Minibinder mutants against a DUF669 domain-containing protein from Lactobacillaceae

Target sequence: MSLRDRAVQALNGFDAKKDKPSGYDNIPAGDYNMILEGAQDAVFKSGYEAFQVKLSVLDGEYTGRTDNTNLNPDASNDYVADTAVKTIARLANAVGLQLTDDDWEGLDTLQTAFMDSIGMTILVHITESRNKKDPSNPYRNYDFEPLEQPKPMEVKDEQLPGNISDAKNNDNPLDLSDDDMPF

Starting binder: SDEAIQAAYQRLARAMKALGMSEPEIRSVKKLFQRLAAVPPGTITPLILVELIREHKEKAKEVKRELEAQ

A model of the two together, with the target as the first chain:
């Protein structure tokens, strides 16, 4: 991608007078109805590994905004590790998941345990606490509570016959885009 | 509409079958689809489903390249 192409893309909808250059403007601290979009063992290029929780705001002013938090239940700092363990346990309770001792063997086993809970609706409490070393960048803390789930839509596994014209031009089943989804 | 949702699911199911995804993976993706379809239109983007399929597609290509290089 050329510098010009990046600038055109990045500045689309950007108001240099009002907007900050950070593409990481966090949603404000508060309480949100959110969808759990991911709960994953994430390994970054530096070798940093965390249990990453991906969330999207379901309603209100910030609908559609995403927010992620990285939890370190295996951190060497006891307070960090204990807090992360408790936060993950609260997330599990919020989605009705009972974690077993085996699920806690690693971040990969935690990810597997949450696999069937992705897409559930949860209440998320986001708070900020003072970052003594960098007061302009406060720590964000997350807590989770259950919400009543929307009734899942019924779908049939069986393919209906007779859609041959669509199949001819869309015969590559791997060629999915977000335009193919009705939501 | 229910018909549009069913058609979209059929396309997703064909993609999962073509990728050779495991039964637990297929069940998890189906549950995710059903949950997302129950949320009012325009509330969230369906990128999570598209990215999940794209990631499996890239994994399949990488495994094939590694086998051919041996």

The site combined a patch on the target's folded body, around I35, E37 and M115 to M120, with its long, acidic C-terminal tail, from about P152 to F183. The binder, a 70-residue design with three helices, touched the folded patch with helices 2 and 3 and the tail with all three. All structures and effects on binding described here were computed, not measured. Each mutant was made from the best design so far, the incumbent, and compared with it.

When S28→L + Q34→E + P46→Y was introduced into the starting binder, predicted binding improved greatly. On helix 2, L28 traded serine's hydrogen bond to target D116 for nonpolar contact with I118, while still touching M115. E34 kept a backbone pairing with target M153 and added contact with E154 and a hydrogen bond to the V155 backbone. On helix 3, Y46 touched only target F183, where proline had also reached D178 and M181. The pose shifted too, so no single mutation could be credited. This mutant became the incumbent.

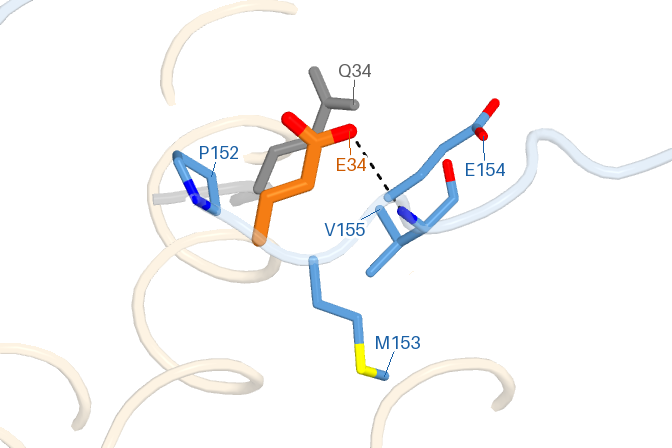
Q34→E beside target P152 to V155, with the old side chain in gray, the new one in orange and target residues in blue. Each close-up shows one of several predicted models, with close polar atoms joined by dashes; some don't hold up in repeat predictions, and the text doesn't count them.

Judged against the incumbent, Q6→W + L36→I + E51→Y had a much looser predicted hold. On helix 1, W6 lay against target M153, V155 and Q159 but lost glutamine's hydrogen bond to the K156 backbone. I36 no longer rested on target F183, and Y51 gave up a salt bridge to target R6. Binder K30 also lost its salt bridge to target D157. The added aromatic surface apparently did not make up for these losses.

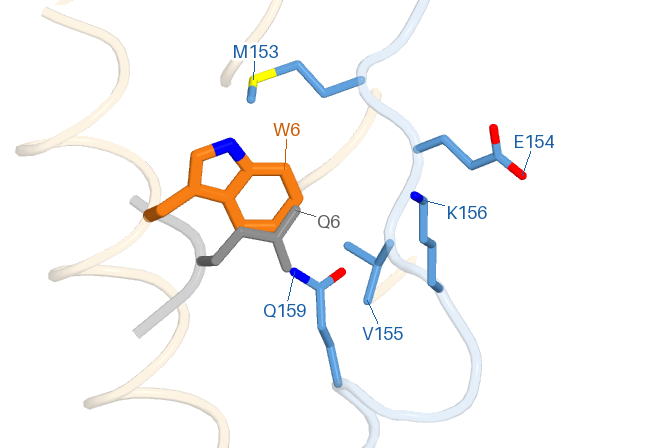
Q6→W with target M153 to K156 and Q159.

The A8→L + L28→K + T45→V mutant was expected to bind far less strongly. It could not be placed on the target with confidence. Binder A8 and T45 had only grazed the target, whereas L28 had lain on target M115 and I118. A charge on that nonpolar patch was one plausible cause, though the mutations were not separated.

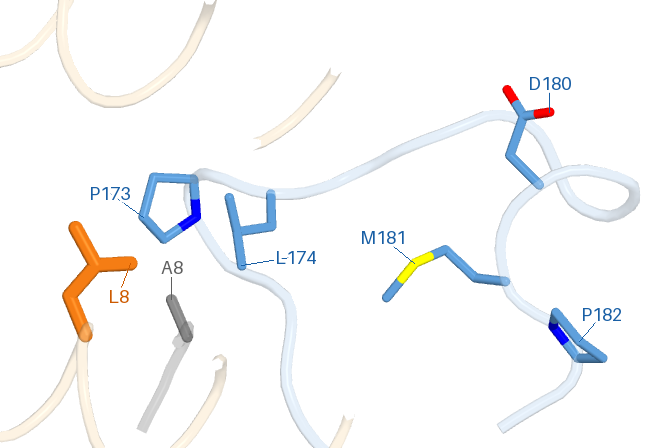
A8→L near target P173, L174 and D180 to P182.

With H56→Q, predicted binding got better. Neither histidine nor glutamine at this helix 3 position touched the target steadily. Elsewhere, binder E51 lost its salt bridge to target R6 and binder K64 its packing against target L174, so the contacts did not explain the gain. The mutant became the incumbent, carrying the three earlier mutations with it.

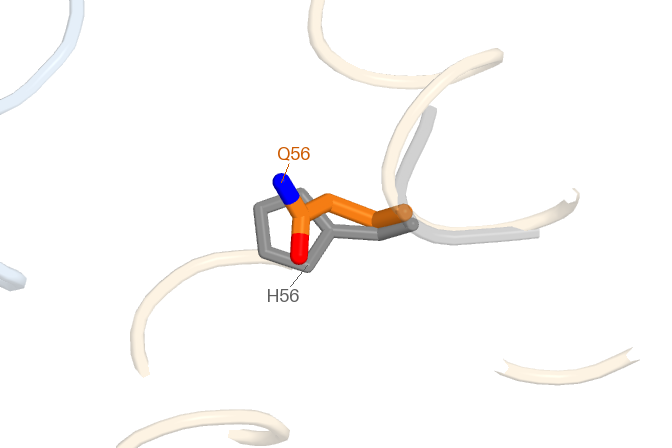
H56→Q, with no target residue near enough to draw.

The model estimated that R14→K + K31→I + L49→E sharply diminished binding. No reliable complex emerged. In the incumbent, R14 had formed salt bridges with target E158 and D171, K31 had leaned on target D116, and L49 had covered target I35 and G119. Burying a carboxylate in place of that leucine could have been costly, as could removing a positive charge beside D116.

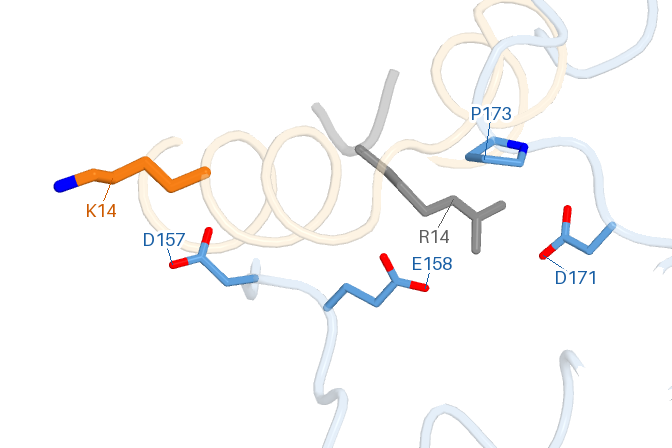
R14→K, laid onto the earlier design's pose, with target D157, E158, D171 and P173.

Predicted engagement of the target by R11→H + A15→S + K61→L was about unchanged. H11 replaced salt bridges to target D175 and D180 with a hydrogen bond to the D175 backbone, and S15 added one to the target's P173 backbone. L61 stayed against target L176 without lysine's salt bridge to D178. Those charge pairs seemed dispensable, or else the new hydrogen bonds offset them. The incumbent was kept.

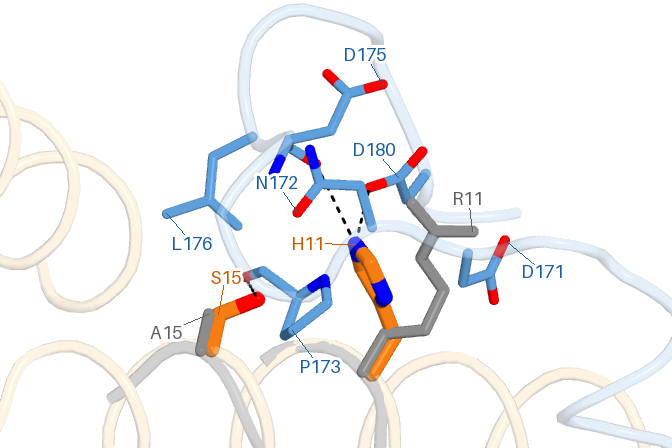
R11→H and A15→S with target D171 to P173, D175, L176 and D180.

Introducing R27→N + E34→F + K61→Y greatly weakened modelled binding. N27 reduced a salt bridge with target D116 to a hydrogen bond. F34 spread along target P152 to V155 but lost the hydrogen bond to the V155 backbone. Y61 lost the salt bridge to target D178, but so had leucine without evident harm, which pointed to the helix 2 mutations or to tyrosine's bulk.

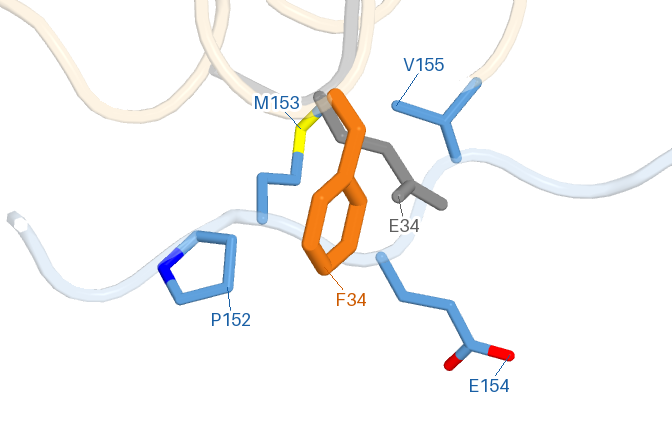
E34→F against target P152 to V155.

The computed hold of P24→A + L28→M + V50→I was neither firmer nor looser than the incumbent's. A24 kept contact with target M115 but let go of T112. M28 covered target M115 and I118 as leucine had, and I50 met target F183 as valine had. These nonpolar swaps preserved most of the packing, and none was carried forward.

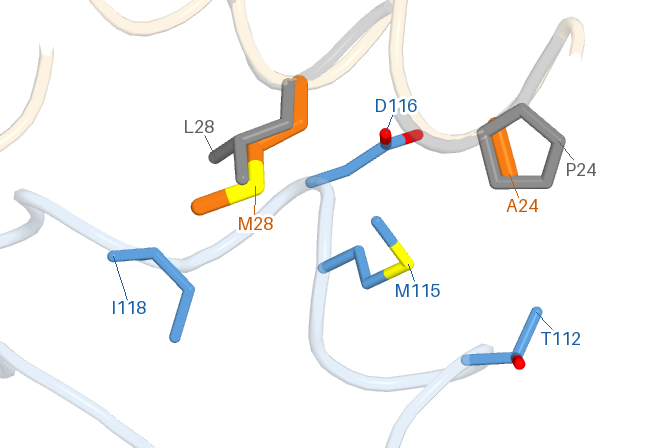
L28→M and P24→A with target T112, M115, D116 and I118.

The K30→L mutant was predicted to bind less strongly. On helix 2, lysine had lain against target V155 and paired its charge with D157, while leucine made no lasting contact. The pose moved, with helix 1 meeting target L160 and P161 and binder Q6 leaving target V155 and K156. This single mutation suggested that the lysine helped hold that acidic stretch of tail in register.

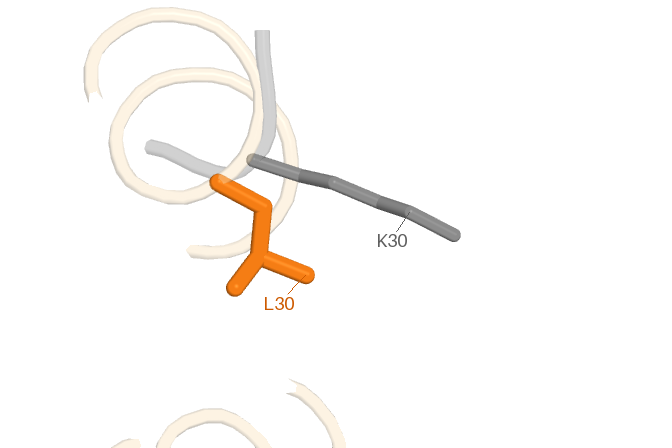
K30→L, with the old binder laid onto the new pose and no target residue near enough to draw.

For A4→K + E34→L + L49→K, predicted binding got much worse. The binder's position on the target became uncertain. A4 had touched target P182, and leucine at 34 lacked glutamate's capacity for side-chain hydrogen bonds. Both charges tried at binder position 49 had now accompanied an unsettled pose, consistent with target I35 preferring a nonpolar partner, although neither was tested alone.

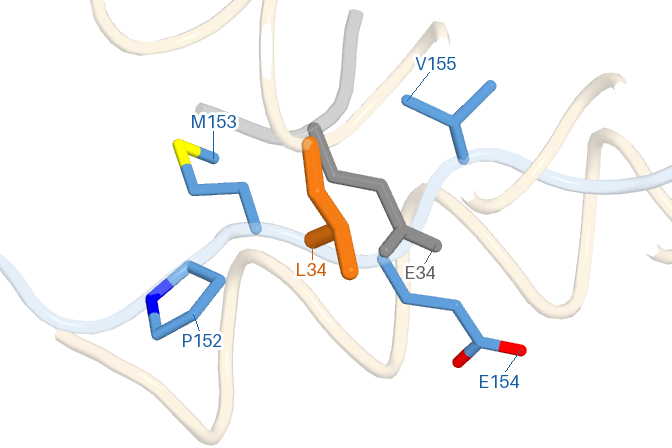
E34→L, laid onto the earlier design's pose, beside target P152 to V155.

By the model's estimate, L28→A + V50→I + K64→Q made little difference to binding. A28 retained contact with target M115 but not I118, I50 had no steady partner, and Q64 kept the hydrogen bond to the target's L174 backbone. Leucine's reach to I118 therefore appeared inessential, as did the charge at binder position 64. The incumbent stayed.

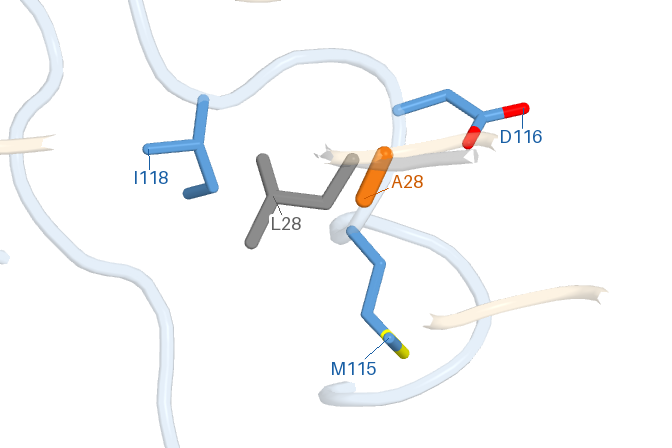
L28→A with target M115, D116 and I118.

Engagement by the R11→K mutant was predicted to persist at about the same level. Lysine formed the same salt bridges from helix 1 to target D175 and D180 as arginine. Together with the earlier histidine mutant, this suggested a tolerant position. The mutation was not adopted.

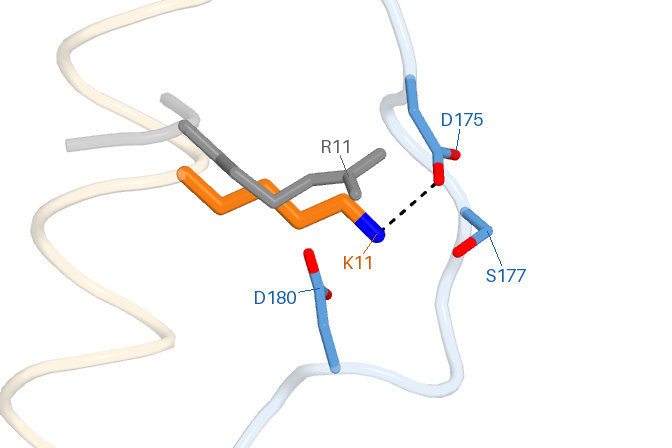
R11→K with target D175, S177 and D180.

When L28→F was introduced, predicted binding was greatly weakened. The ring still touched target M115 and I118, but nearby binder P24 came away from target T112 and M115, and binder R11 lost its salt bridge to target D180. Since mutants with alanine or methionine here had held level, the likely problem was a large, rigid side chain keeping the start of helix 2 from seating.

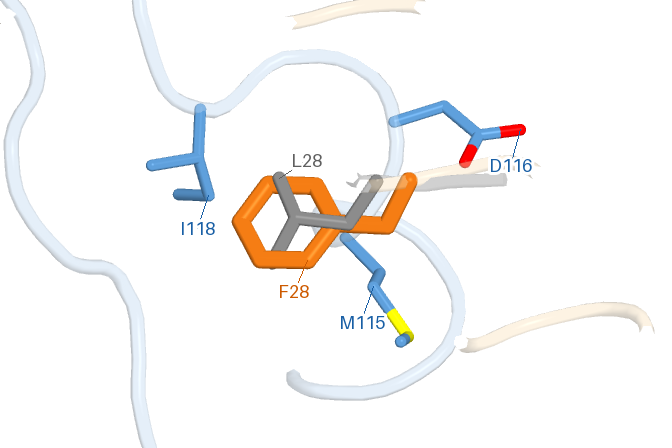
L28→F against target M115, D116 and I118.

Compared with the incumbent, L12→K + L52→Q + K57→N had a looser predicted hold. K12 gained hydrogen bonds to the target backbone at L176 and S177, and Q52 hydrogen-bonded to target E37 but left I118. N57 still reached target L176, D178 and M181, without lysine's salt bridges to D178 and D180. The new hydrogen bonds seemingly did not repay the lost charge pairing and nonpolar contact.

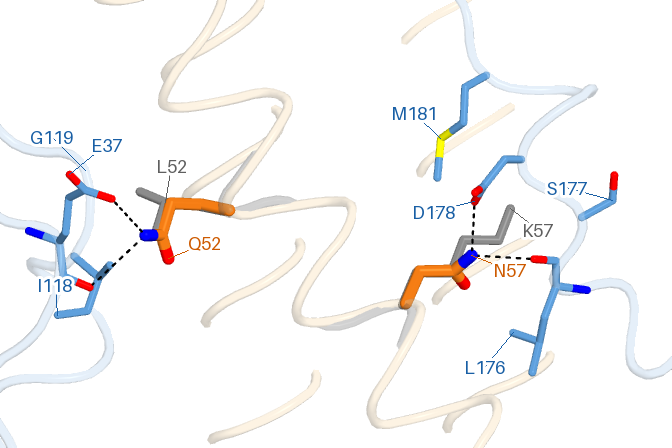
K57→N and L52→Q with target E37, I118, G119, L176 to D178 and M181.

The K31→D + R54→M + K57→L mutant was expected to bind much less strongly. D31 put a negative charge next to target D116. M54 touched target S177 instead of packing against and hydrogen-bonding to the terminal F183. L57 only brushed target L176, giving up lysine's salt bridges and backbone hydrogen bonds. Removing three positive charges that faced an acidic target plausibly explained the drop.

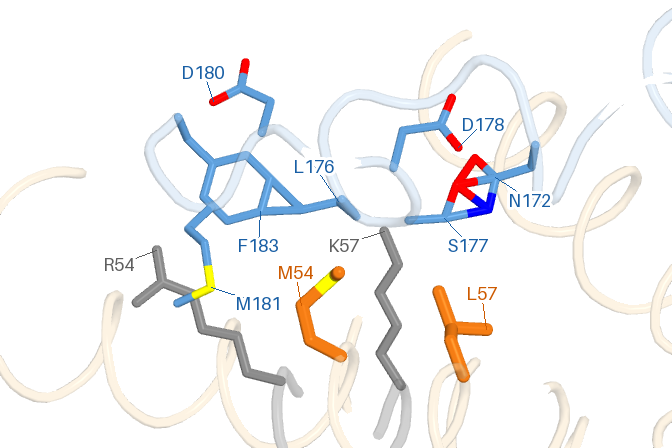
K57→L and R54→M with target L176 to D178, D180, M181 and F183.

With A8→E + F33→N + R35→D, modelled binding got far worse. No dependable binding geometry was found. Binder A8 had touched target P182, F33 had supported target M181 and F183, and R35 had hydrogen-bonded to the target backbone at D116 and I118. Aspartate could not donate those bonds, asparagine offered little nonpolar surface, and both new acids may have been repelled by the target.

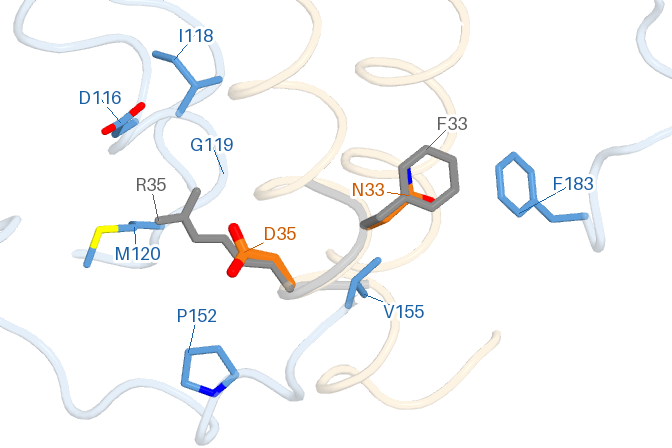
R35→D and F33→N, laid onto the earlier design's pose, with target D116, I118 to M120, P152, V155 and F183.

The model estimated that R35→K diminished binding. Lysine kept the hydrogen bonds to the target backbone at D116 and I118 and still lay over G119 and M120, so the contacts did not account for the decline. Arginine's flat guanidinium group, with its several donors, may have bridged the backbone carbonyls with better geometry.

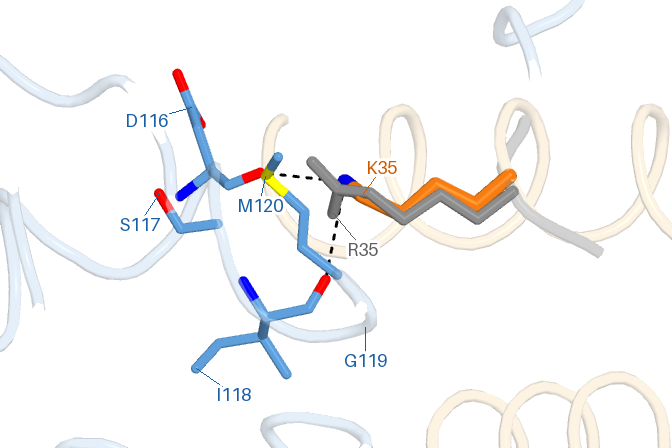
R35→K with target D116 to M120.

Predicted engagement by A4→L + L32→M + Y46→R waned markedly. L4 touched target P182 as alanine had, M32 made fuller contact with target I118, and R46, like tyrosine, only skimmed target F183. Binder F33 lost target M181 and binder P24 lost target T112, but both losses had also appeared in mutants that held level. The contacts offered no clear explanation.

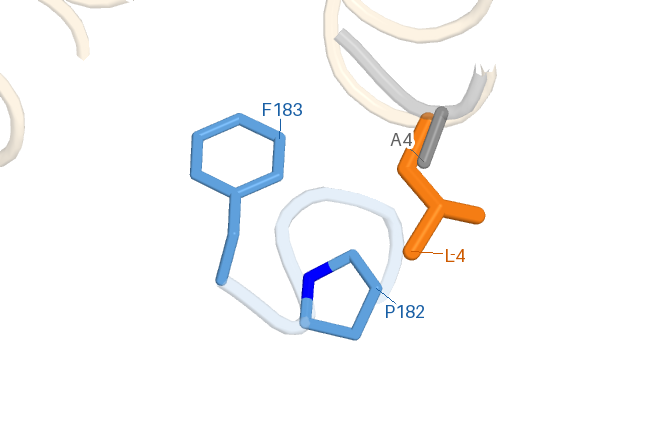
A4→L beside target P182 and F183.

The best design overall was S28→L + Q34→E + P46→Y + H56→Q. It had a confidently modelled interface and was predicted to bind far better than the starting binder.

Final binder: SDEAIQAAYQRLARAMKALGMSEPEIRLVKKLFERLAAVPPGTITYLILVELIREQKEKAKEVKRELEAQ

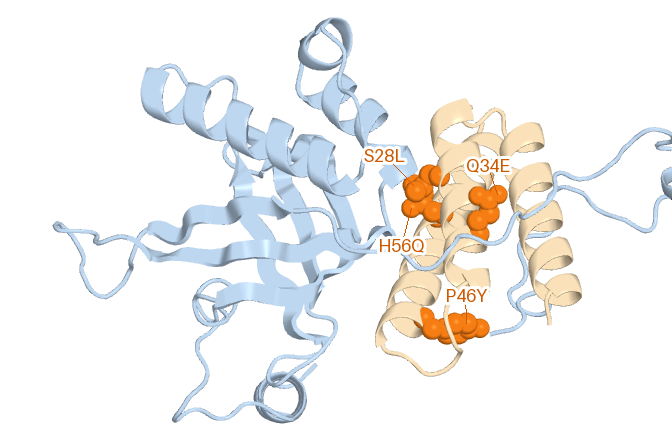
The final complex, with the target in pale blue, the binder in pale orange and side chains that differ from the start as orange spheres.

The predictions favored a binder that gripped the folded patch while holding the acidic tail with positive side chains. The clearest evidence came from single mutations in the binder. Position 35 preferred arginine to lysine against the target's D116 and I118 backbone, and position 30 preferred lysine to leucine beside target D157. Position 28, on target M115 and I118, suited a small or medium nonpolar residue but not phenylalanine. Glutamine outperformed histidine at 56 for reasons the contacts did not reveal.

Combined mutations gave less certain support for basic residues at binder positions 27 and 31 near target D116, and at 54 and 57 along the end of the tail. They also favored glutamate at 34 along target M153 to V155, and nonpolar residues at 33 and 36 against target F183 and at 49 against target I35. Binder positions 11, 15, 24, 50 and 64 tolerated the substitutions tried, and 61 tolerated leucine. The changes to avoid, by these predictions, were bulk at 28, charges on the nonpolar contacts, acids facing target D116, and nonpolar replacements for the residues that anchored the tail through salt bridges and hydrogen bonds.